The starting design is an antibody Fv modelled against the ribonuclease P protein component of an Acholeplasmataceae bacterium, where it sits mainly on a lysine-rich helix near the C-terminus.

Target: MNRKYCLKKSKEIEKLIKARRSVGDHYYTVYYEFKEDALPQVAVSVSKKIKTAVAKNYEKRVIREILRPVLSLLAGTKVLVVAKQAAREIRFAEKKERLLKLIKRINKEKK

Starting design: VH: QVQLVQSGAEVKKPGASVKVSCKASGYTFNAYEYVWVRQAPGQGLEWMGDLLPVVDLLFYSENFKGRVTMTRDTSTSTVYMELSSLRSEDTAVYYCAREDFNKIGEIHWGQGTLVTVSS VL: DIQMTQSPSSLSASVGDRVTITCQASQDLNGDVSWYQQKPGKAPKLLIYYTNRLTDGVPSRFSGSGSGQDYTLTISSLQPEDFATYYCLQDNFFGYTFGQGTKLEIK

In silico complex, binder last:
Amino acid sequence: MNRKYCLKKSKEIEKLIKARRSVGDHYYTVYYEFKEDALPQVAVSVSKKIKTAVAKNYEKRVIREILRPVLSLLAGTKVLVVAKQAAREIRFAEKKERLLKLIKRINKEKK
Amino acid sequence: QVQLVQSGAEVKKPGASVKVSCKASGYTFNAYEYVWVRQAPGQGLEWMGDLLPVVDLLFYSENFKGRVTMTRDTSTSTVYMELSSLRSEDTAVYYCAREDFNKIGEIHWGQGTLVTVSS
Amino acid sequence: DIQMTQSPSSLSASVGDRVTITCQASQDLNGDVSWYQQKPGKAPKLLIYYTNRLTDGVPSRFSGSGSGQDYTLTISSLQPEDFATYYCLQDNFFGYTFGQGTKLEIK
């Protein structure tokens, strides 16, 4: 994922979580904030219940791959995507479907 | 101004298939969701399926699963809905609609395509 | 499957009346409800999305409300052009369910 679309600062990530704007399902939680005229900004994390570095890195990479072709759907939006333990139990195609449904939910809030 | 133009009316026999096209004006193939809906004479609206072309996400109504296929042609900004094994109950007006995924609430409808299934 | 039940199925009202149409879902929709207007021979027209967001160009006499399983469309003062069939729609997931429709007729 291009560096200009990465949300890196821990203070900004913490602000997203504290703002209490999120959507989620059994597999993912997505925290979000709207920022007028901003490029998409994405941070990726995993639940602390995902124990191994290999599993953590795999789930993060999967999220980045799903979001990379659809960053335009997050225009003017900062997001933190968090994979839950249950996300490990579903295939890539279903992960994609679930994440895109959550992004559609976020965009319904945009006006 | 976005316009959706659907293919013309069709008359089919039971057991045949029909393929309805929906062409968008303009060249942009951005974050649009396409939706297919039908309406039998004197009846309500019935969702058939939707397509998000940018990621090839297809979602079909269980009422039509196995009989409906949606496809796209990005070079012509056209989506297609094909309904197979037609029955007289499939006589309806078939609508396509296109919604901007980034601007929920901006939805445009085609003019509708009458499909008549009779012996 | 999510089911959407509209009430009433039909309604007679006069110009100037306040009209309320309700829609009940079989499960919690988290506000993912839209309302459509349809006149005979015409494509449906989106009035309201996400419970209470008015589509551009829709008169302010239309409003929506609700949460969970129960949603409402209100027309505060009917105009002659408002006589049509109204549908609620859930789009909580990729996948839609329309209510059966409410026909609004002139009294």

Numbering is sequential along each chain; binder residues are marked VH or VL, and all others belong to the target. Every structure and binding outcome here is a prediction, with no experimental measurement behind it.

VH Phe101 rests on Leu73, Ile103 and Lys104, while VL Phe94 covers Leu100, Lys101 and Lys104. Salt bridges surround this packing: VH Glu33 pairs with Lys104, VL Asp32 and VL Asp91 with Lys108, and VL Arg53 with Glu109. Each mutant is compared with the parent, the best design so far, and its mutations are kept only if it does better.

## VL Tyr96→Trp

VL Tyr96→Trp gives a poorer predicted binder. In the parent, this CDR-L3 tyrosine hydrogen-bonds to Lys104. Tryptophan is larger and has no hydroxyl to accept that bond, a plausible cause, although the mutant cannot be placed reliably on the target.

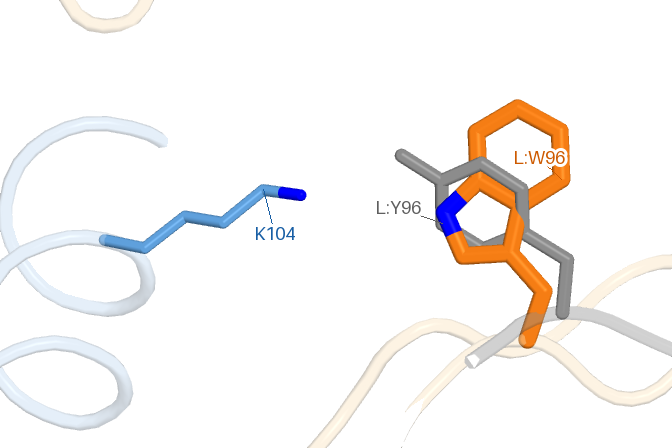
VL Tyr96→Trp, with the old side chain in gray, the new one in orange and target Lys104 in blue. In every panel, a dashed line is a polar contact in that particular model; the description keeps to bonds found in a majority of the models.

## VL Tyr96→Leu

With VL Tyr96→Leu, predicted binding is again reduced, and the pose is uncertain. Both a larger and a smaller replacement fall short, which suggests that the hydroxyl reaching Lys104 matters more than size alone.

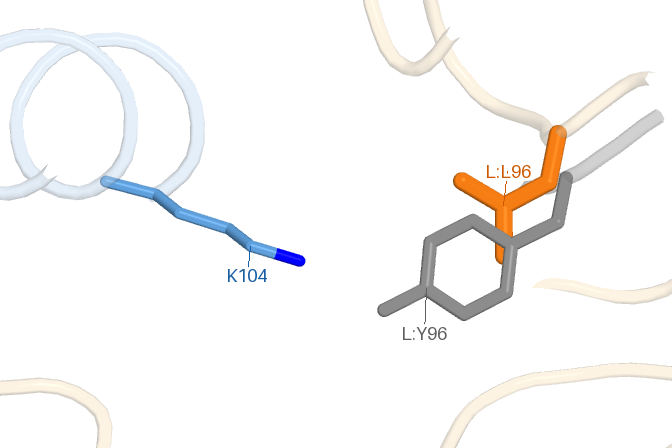
VL Tyr96→Leu beside target Lys104.

## VH Phe101→Ile and Asn102→Ile

The CDR-H3 pair VH Phe101→Ile and VH Asn102→Ile is disfavored by the calculation. The parent's ring lies across Leu73, Ile103 and Lys104, and its asparagine hydrogen-bonds to the Ser72 backbone. Isoleucine offers neither a flat ring nor a polar tip. No dependable complex emerges, and either change could be responsible.

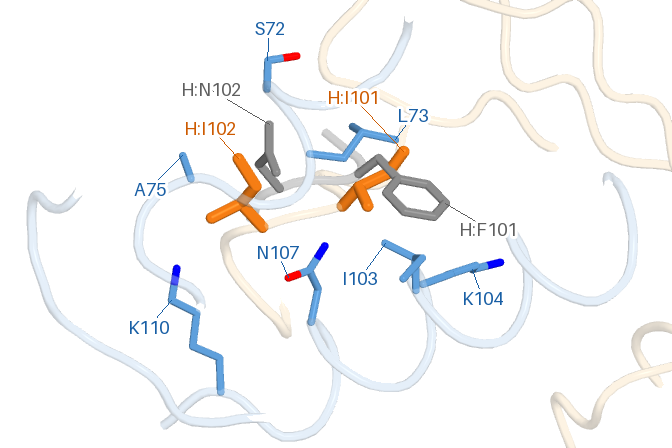
VH Phe101→Ile and VH Asn102→Ile near target Ser72, Leu73, Ile103 and Lys104.

## VH Phe101→Tyr and VL Tyr50→Asn

Computed binding goes down when VH Phe101→Tyr is combined with VL Tyr50→Asn. The first brings a hydroxyl toward nonpolar Leu73 and Ile103. The second removes a CDR-L2 ring that lies against Lys108 and hydrogen-bonds to Glu109. Either might be costly, but the new contacts are too uncertain to read.

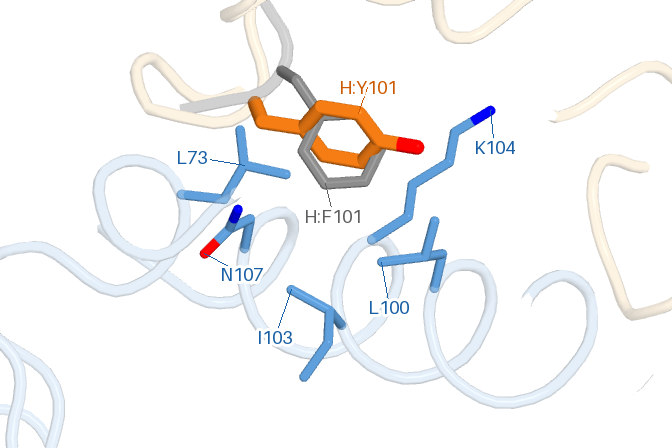
VH Phe101→Tyr among target Leu73, Leu100, Ile103 and Lys104.

## VH Asn102→Met

Predicted affinity falls with VH Asn102→Met alone. The asparagine touches Leu73 and bonds to the Ser72 backbone. Methionine could supply nonpolar contact but not an equivalent hydrogen bond, so the trade may be a poor one in this parent. The mutant has no trustworthy pose to confirm it.

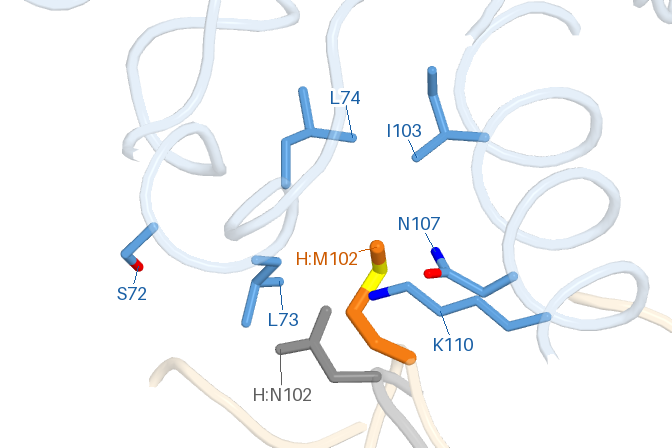
VH Asn102→Met near target Ser72, Leu73 and Asn107.

## VH Phe101→Val and Ile104→Leu

The mutant carrying VH Phe101→Val and VH Ile104→Leu is a poorer predicted binder. Valine would cover much less of Leu73 and Ile103 than the ring does, while leucine moves the branch of a side chain fitted against Lys104, Asn107 and Lys108. Looser CDR-H3 packing is a reasonable guess, though the binding geometry is unresolved.

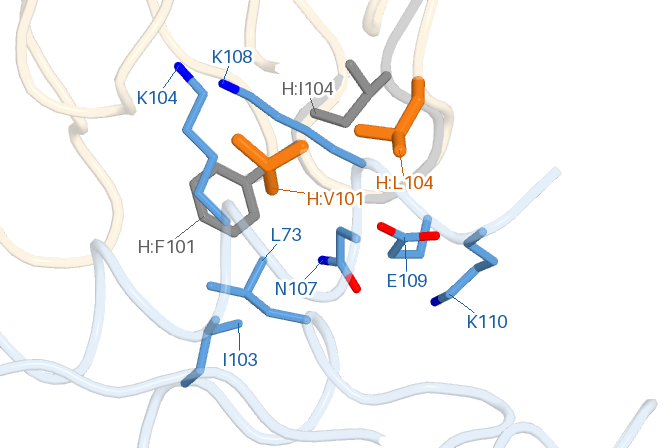
VH Phe101→Val and VH Ile104→Leu, laid onto the parent's pose, with target Leu73, Ile103, Lys104 and Lys108.

## VH Ala31→Leu and Leu57→Arg

Together, VH Ala31→Leu and VH Leu57→Arg reduce predicted binding. The CDR-H1 alanine already meets Leu73, so leucine may crowd it. The parent's CDR-H2 leucine only grazes Glu97; arginine might pair with that acid, but it also brings positive charge toward a basic helix. The model is too unsure of the complex to test either idea.

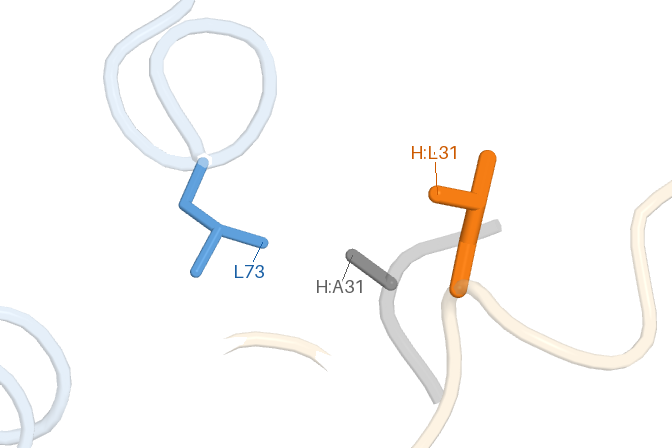
VH Ala31→Leu, laid onto the parent's pose, beside target Leu73.

## VH Asn102→Phe and VL Asn92→Tyr

The calculation disfavors VH Asn102→Phe with VL Asn92→Tyr. The VH change removes the amide that bonds to Ser72, and the VL change enlarges a residue lying just within reach of Arg105 and Lys108. The rings may be hard to accommodate, but no reliable structure shows where they go.

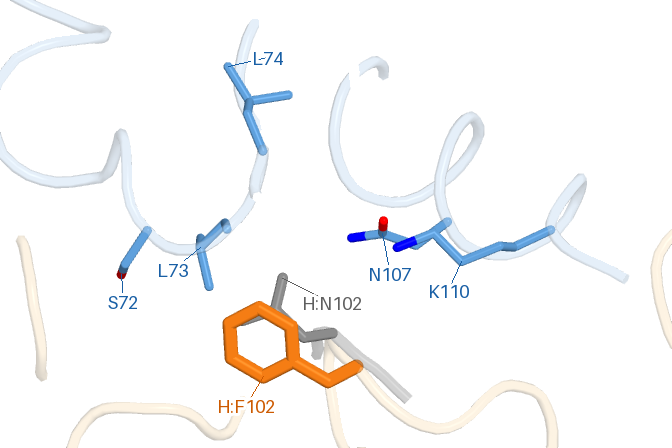
VH Asn102→Phe near target Ser72, Leu73 and Leu74.

## VL Tyr50→Leu

Predicted affinity rises sharply with VL Tyr50→Leu, and this mutant becomes the parent. Leucine gives up the tyrosine's hydrogen bond to Glu109, keeps contact with Lys108 and Glu109, and also reaches Arg105. Elsewhere, VL Asp91 gains a salt bridge to Lys104 and VL Asn30 a backbone hydrogen bond with Arg105, while VH Asn102 slips off Leu73. The smaller side chain probably lets VL settle better against the helix, so a hydrogen bond can be worth giving up for fit.

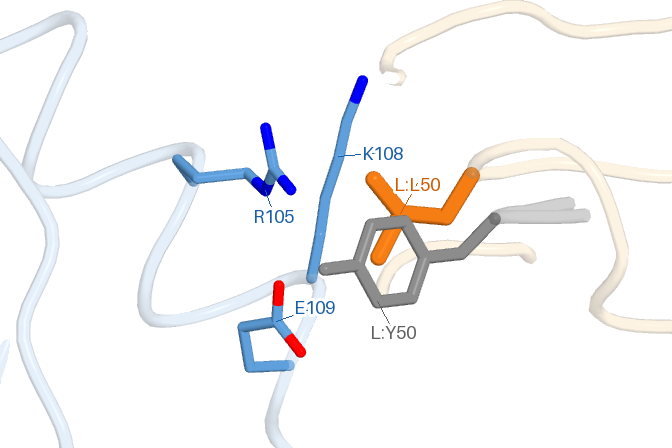
VL Tyr50→Leu with target Arg105, Lys108 and Glu109.

## VH Leu57→Phe and Asn102→Ile

VH Leu57→Phe plus VH Asn102→Ile gives a better predicted binder, and both are carried forward. In the parent VH Leu57 now lies against Glu97 and Leu100, and phenylalanine offers a broader surface to the same partners. VH Ile102 trades the Ser72 hydrogen bond for contact with Leu73. Better nonpolar packing is the likely reason, but the credit cannot be divided. The same isoleucine was in a disfavored pair earlier, so its companion mutation or the parent seems to matter.

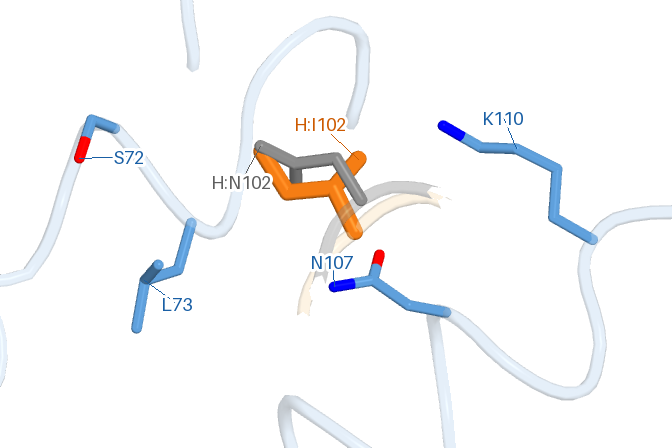
VH Asn102→Ile near target Ser72, Leu73, Asn107 and Lys110.

## VH Phe59→Asn and VL Phe94→Tyr

Predicted binding is reduced by VH Phe59→Asn with VL Phe94→Tyr. The VH ring leans on Glu97, which asparagine hardly reaches. The VL ring leaves Glu97, Leu100 and Lys101 for Arg98. Contacts around Lys101 reorganize, including a new salt bridge from VH Asp50, and VH Ile104 loses Lys104. The gains apparently do not repay the lost packing.

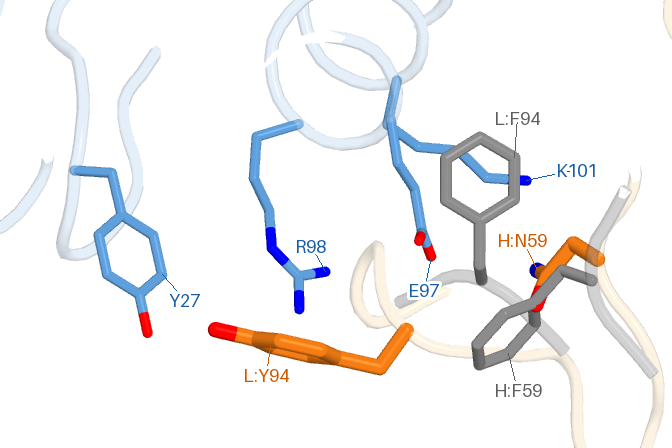
VL Phe94→Tyr and VH Phe59→Asn, with the parent laid onto the new pose, near target Glu97, Arg98 and Lys101.

## VL Leu50→Tyr

Computed binding goes down steeply with the reversion VL Leu50→Tyr. Leucine sits against Arg105 and Lys108 in the parent, whereas the tyrosine mutant finds no well-defined position. The preference for leucine now holds in two backgrounds, supporting the idea that the ring hinders the fit.

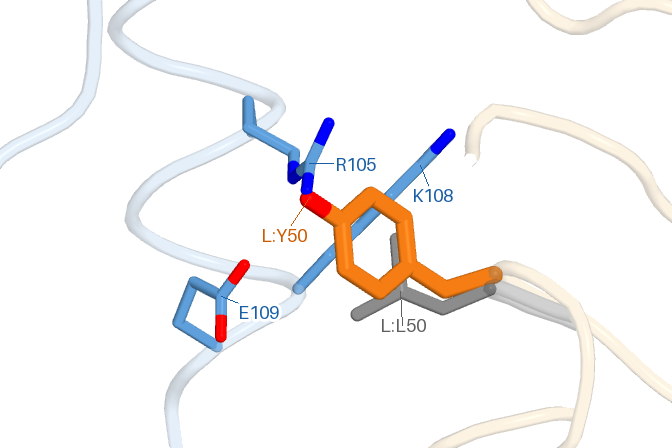
VL Leu50→Tyr, laid onto the parent's pose, with target Arg105, Lys108 and Glu109.

## VL Phe93→Met

VL Phe93→Met is disfavored by the calculation. In this parent the CDR-L3 phenylalanine lies against Arg98. Methionine contacts Lys101 instead, and VL Asp91 loses its backbone hydrogen bond with that lysine. A flat ring may suit the arginine better than a flexible chain does.

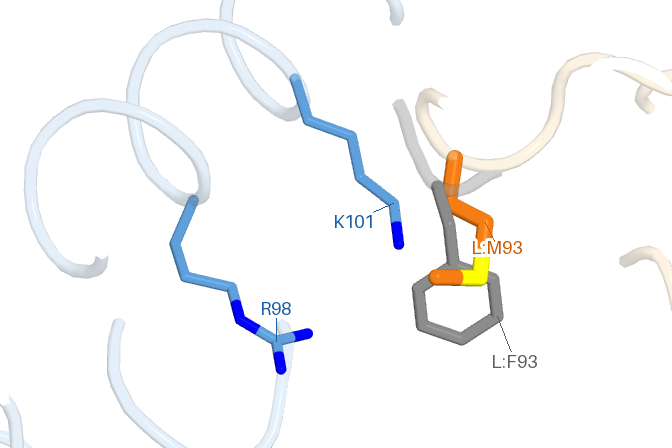
VL Phe93→Met with target Arg98 and Lys101.

## VL Phe93→Trp

Predicted affinity also falls with VL Phe93→Trp. The new residue makes a backbone hydrogen bond with Lys101 but does not keep the packing against Arg98. Both replacements lose that contact, suggesting that phenylalanine's particular shape counts and that aromatic character is not enough.

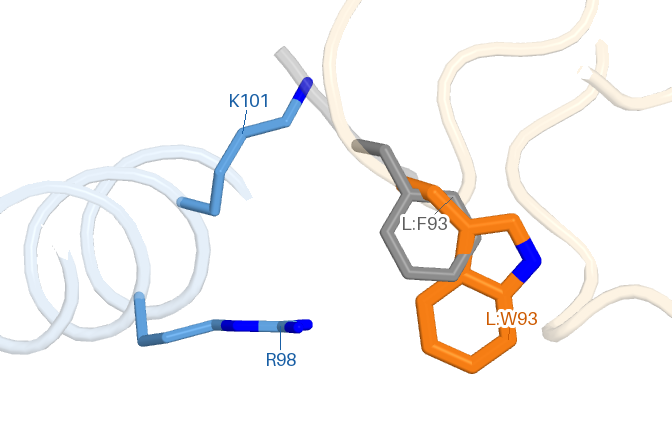
VL Phe93→Trp with target Arg98 and Lys101.

## VH Ala31→Trp and VL Asp91→Trp

VH Ala31→Trp with VL Asp91→Trp makes a far poorer predicted binder. The alanine now only brushes Leu73, but the aspartate forms salt bridges with Lys101, Lys104 and Lys108. Putting a bulky neutral ring among those lysines is a likely cause. Crowding by the VH tryptophan cannot be excluded, and the mutant's placement is unreliable.

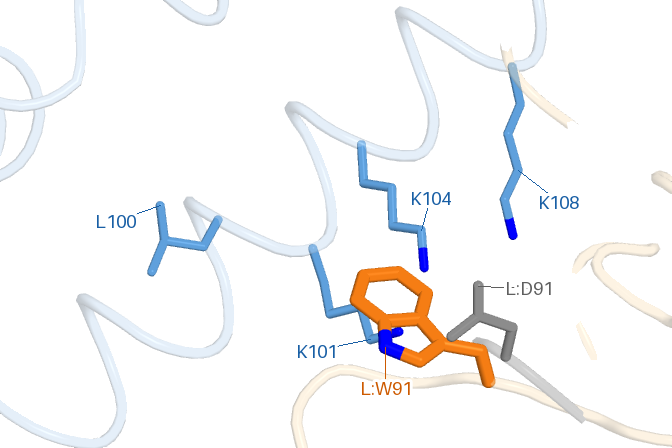
VL Asp91→Trp, laid onto the parent's pose, among target Lys101, Lys104 and Lys108.

## VH Val55→Tyr and VL Arg53→Glu

With VH Val55→Tyr and VL Arg53→Glu, predicted binding is greatly reduced. The valine nestles against Pro69 and Val70, where tyrosine may be too large. The arginine pairs with Glu109 and bonds to the backbone of Lys108 and Glu109; glutamate would face a like charge. Both explanations are inferences, as the mutant yields no convincing complex.

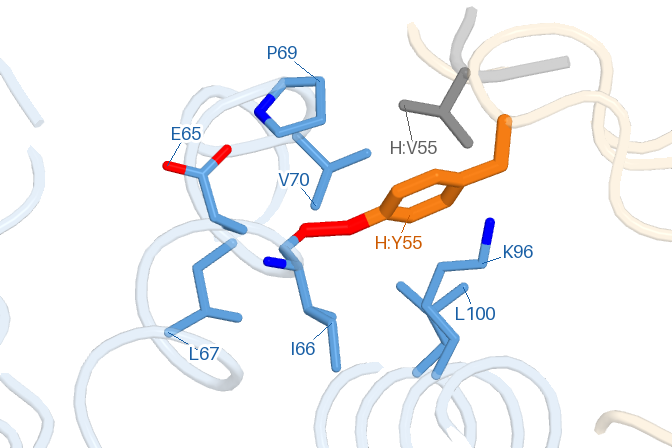
VH Val55→Tyr near target Pro69, Val70, Lys96 and Leu100.

## VH Ile104→Val and VL Asp32→Trp

Computed binding goes up with VH Ile104→Val and VL Asp32→Trp, and both are kept. The pose shifts: valine meets Lys111, whereas isoleucine touches Lys104, Asn107 and Lys108. Tryptophan gives up the aspartate's salt bridge but lies along Lys108 and hydrogen-bonds to its backbone. VH Glu99 switches from Lys104 to Lys108, perhaps replacing the lost charge. VL Asn30 leaves Arg105 to bond with Glu109 and Lys111, and VH Val55 loses Pro69. The benefit may come from this whole rearrangement and cannot be assigned to either mutation.

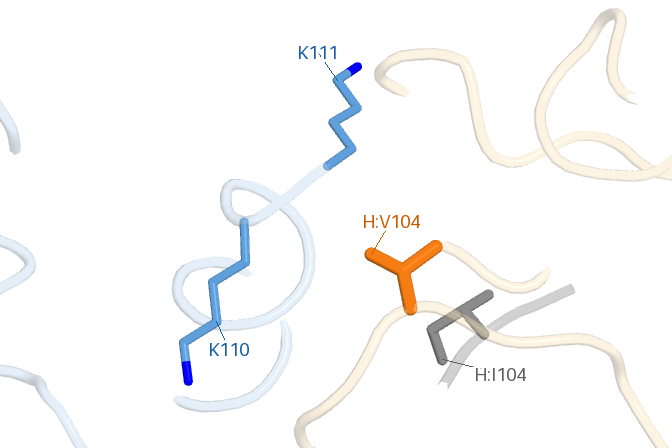
VH Ile104→Val, with the parent laid onto the new pose, near target Lys110 and Lys111.

## What the target wants

The best design carries VH Leu57→Phe, Asn102→Ile and Ile104→Val, with VL Asp32→Trp and Tyr50→Leu. It is a far better predicted binder than the starting design, and its interface is modelled with confidence.

Final design: VH: QVQLVQSGAEVKKPGASVKVSCKASGYTFNAYEYVWVRQAPGQGLEWMGDLLPVVDFLFYSENFKGRVTMTRDTSTSTVYMELSSLRSEDTAVYYCAREDFIKVGEIHWGQGTLVTVSS VL: DIQMTQSPSSLSASVGDRVTITCQASQDLNGWVSWYQQKPGKAPKLLIYLTNRLTDGVPSRFSGSGSGQDYTLTISSLQPEDFATYYCLQDNFFGYTFGQGTKLEIK

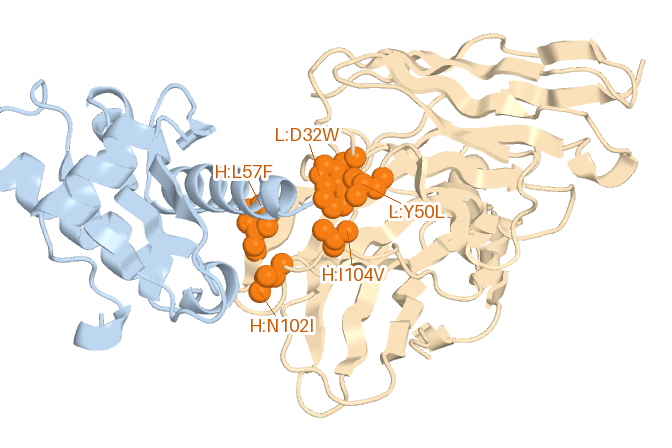
The final complex, with the target in pale blue, the binder in pale orange and side chains that differ from the start as orange spheres.

The predictions favor nonpolar cover for the patch around Leu73, Leu100 and Ile103, supplied by VH Phe101, VH Ile102, VH Val55, VH Phe57 and VL Phe94. Along the basic helix, they favor rings against the long side chains (VH Phe59, VL Phe93 and VL Trp32) and acids at the charged tips: VH Glu33 for Lys104, and VH Glu99 and VL Asp91 for Lys108.

The clearest single preference is leucine over tyrosine at VL position 50. In the parents tested, phenylalanine is also preferred at VL position 93 and tyrosine at VL position 96. Paired mutations give less certain guidance, but the predictions argue against shrinking VH Phe101 or VH Phe59, enlarging VH Ala31 or VH Val55, removing the acid at VL Asp91, and reversing the charge of VL Arg53.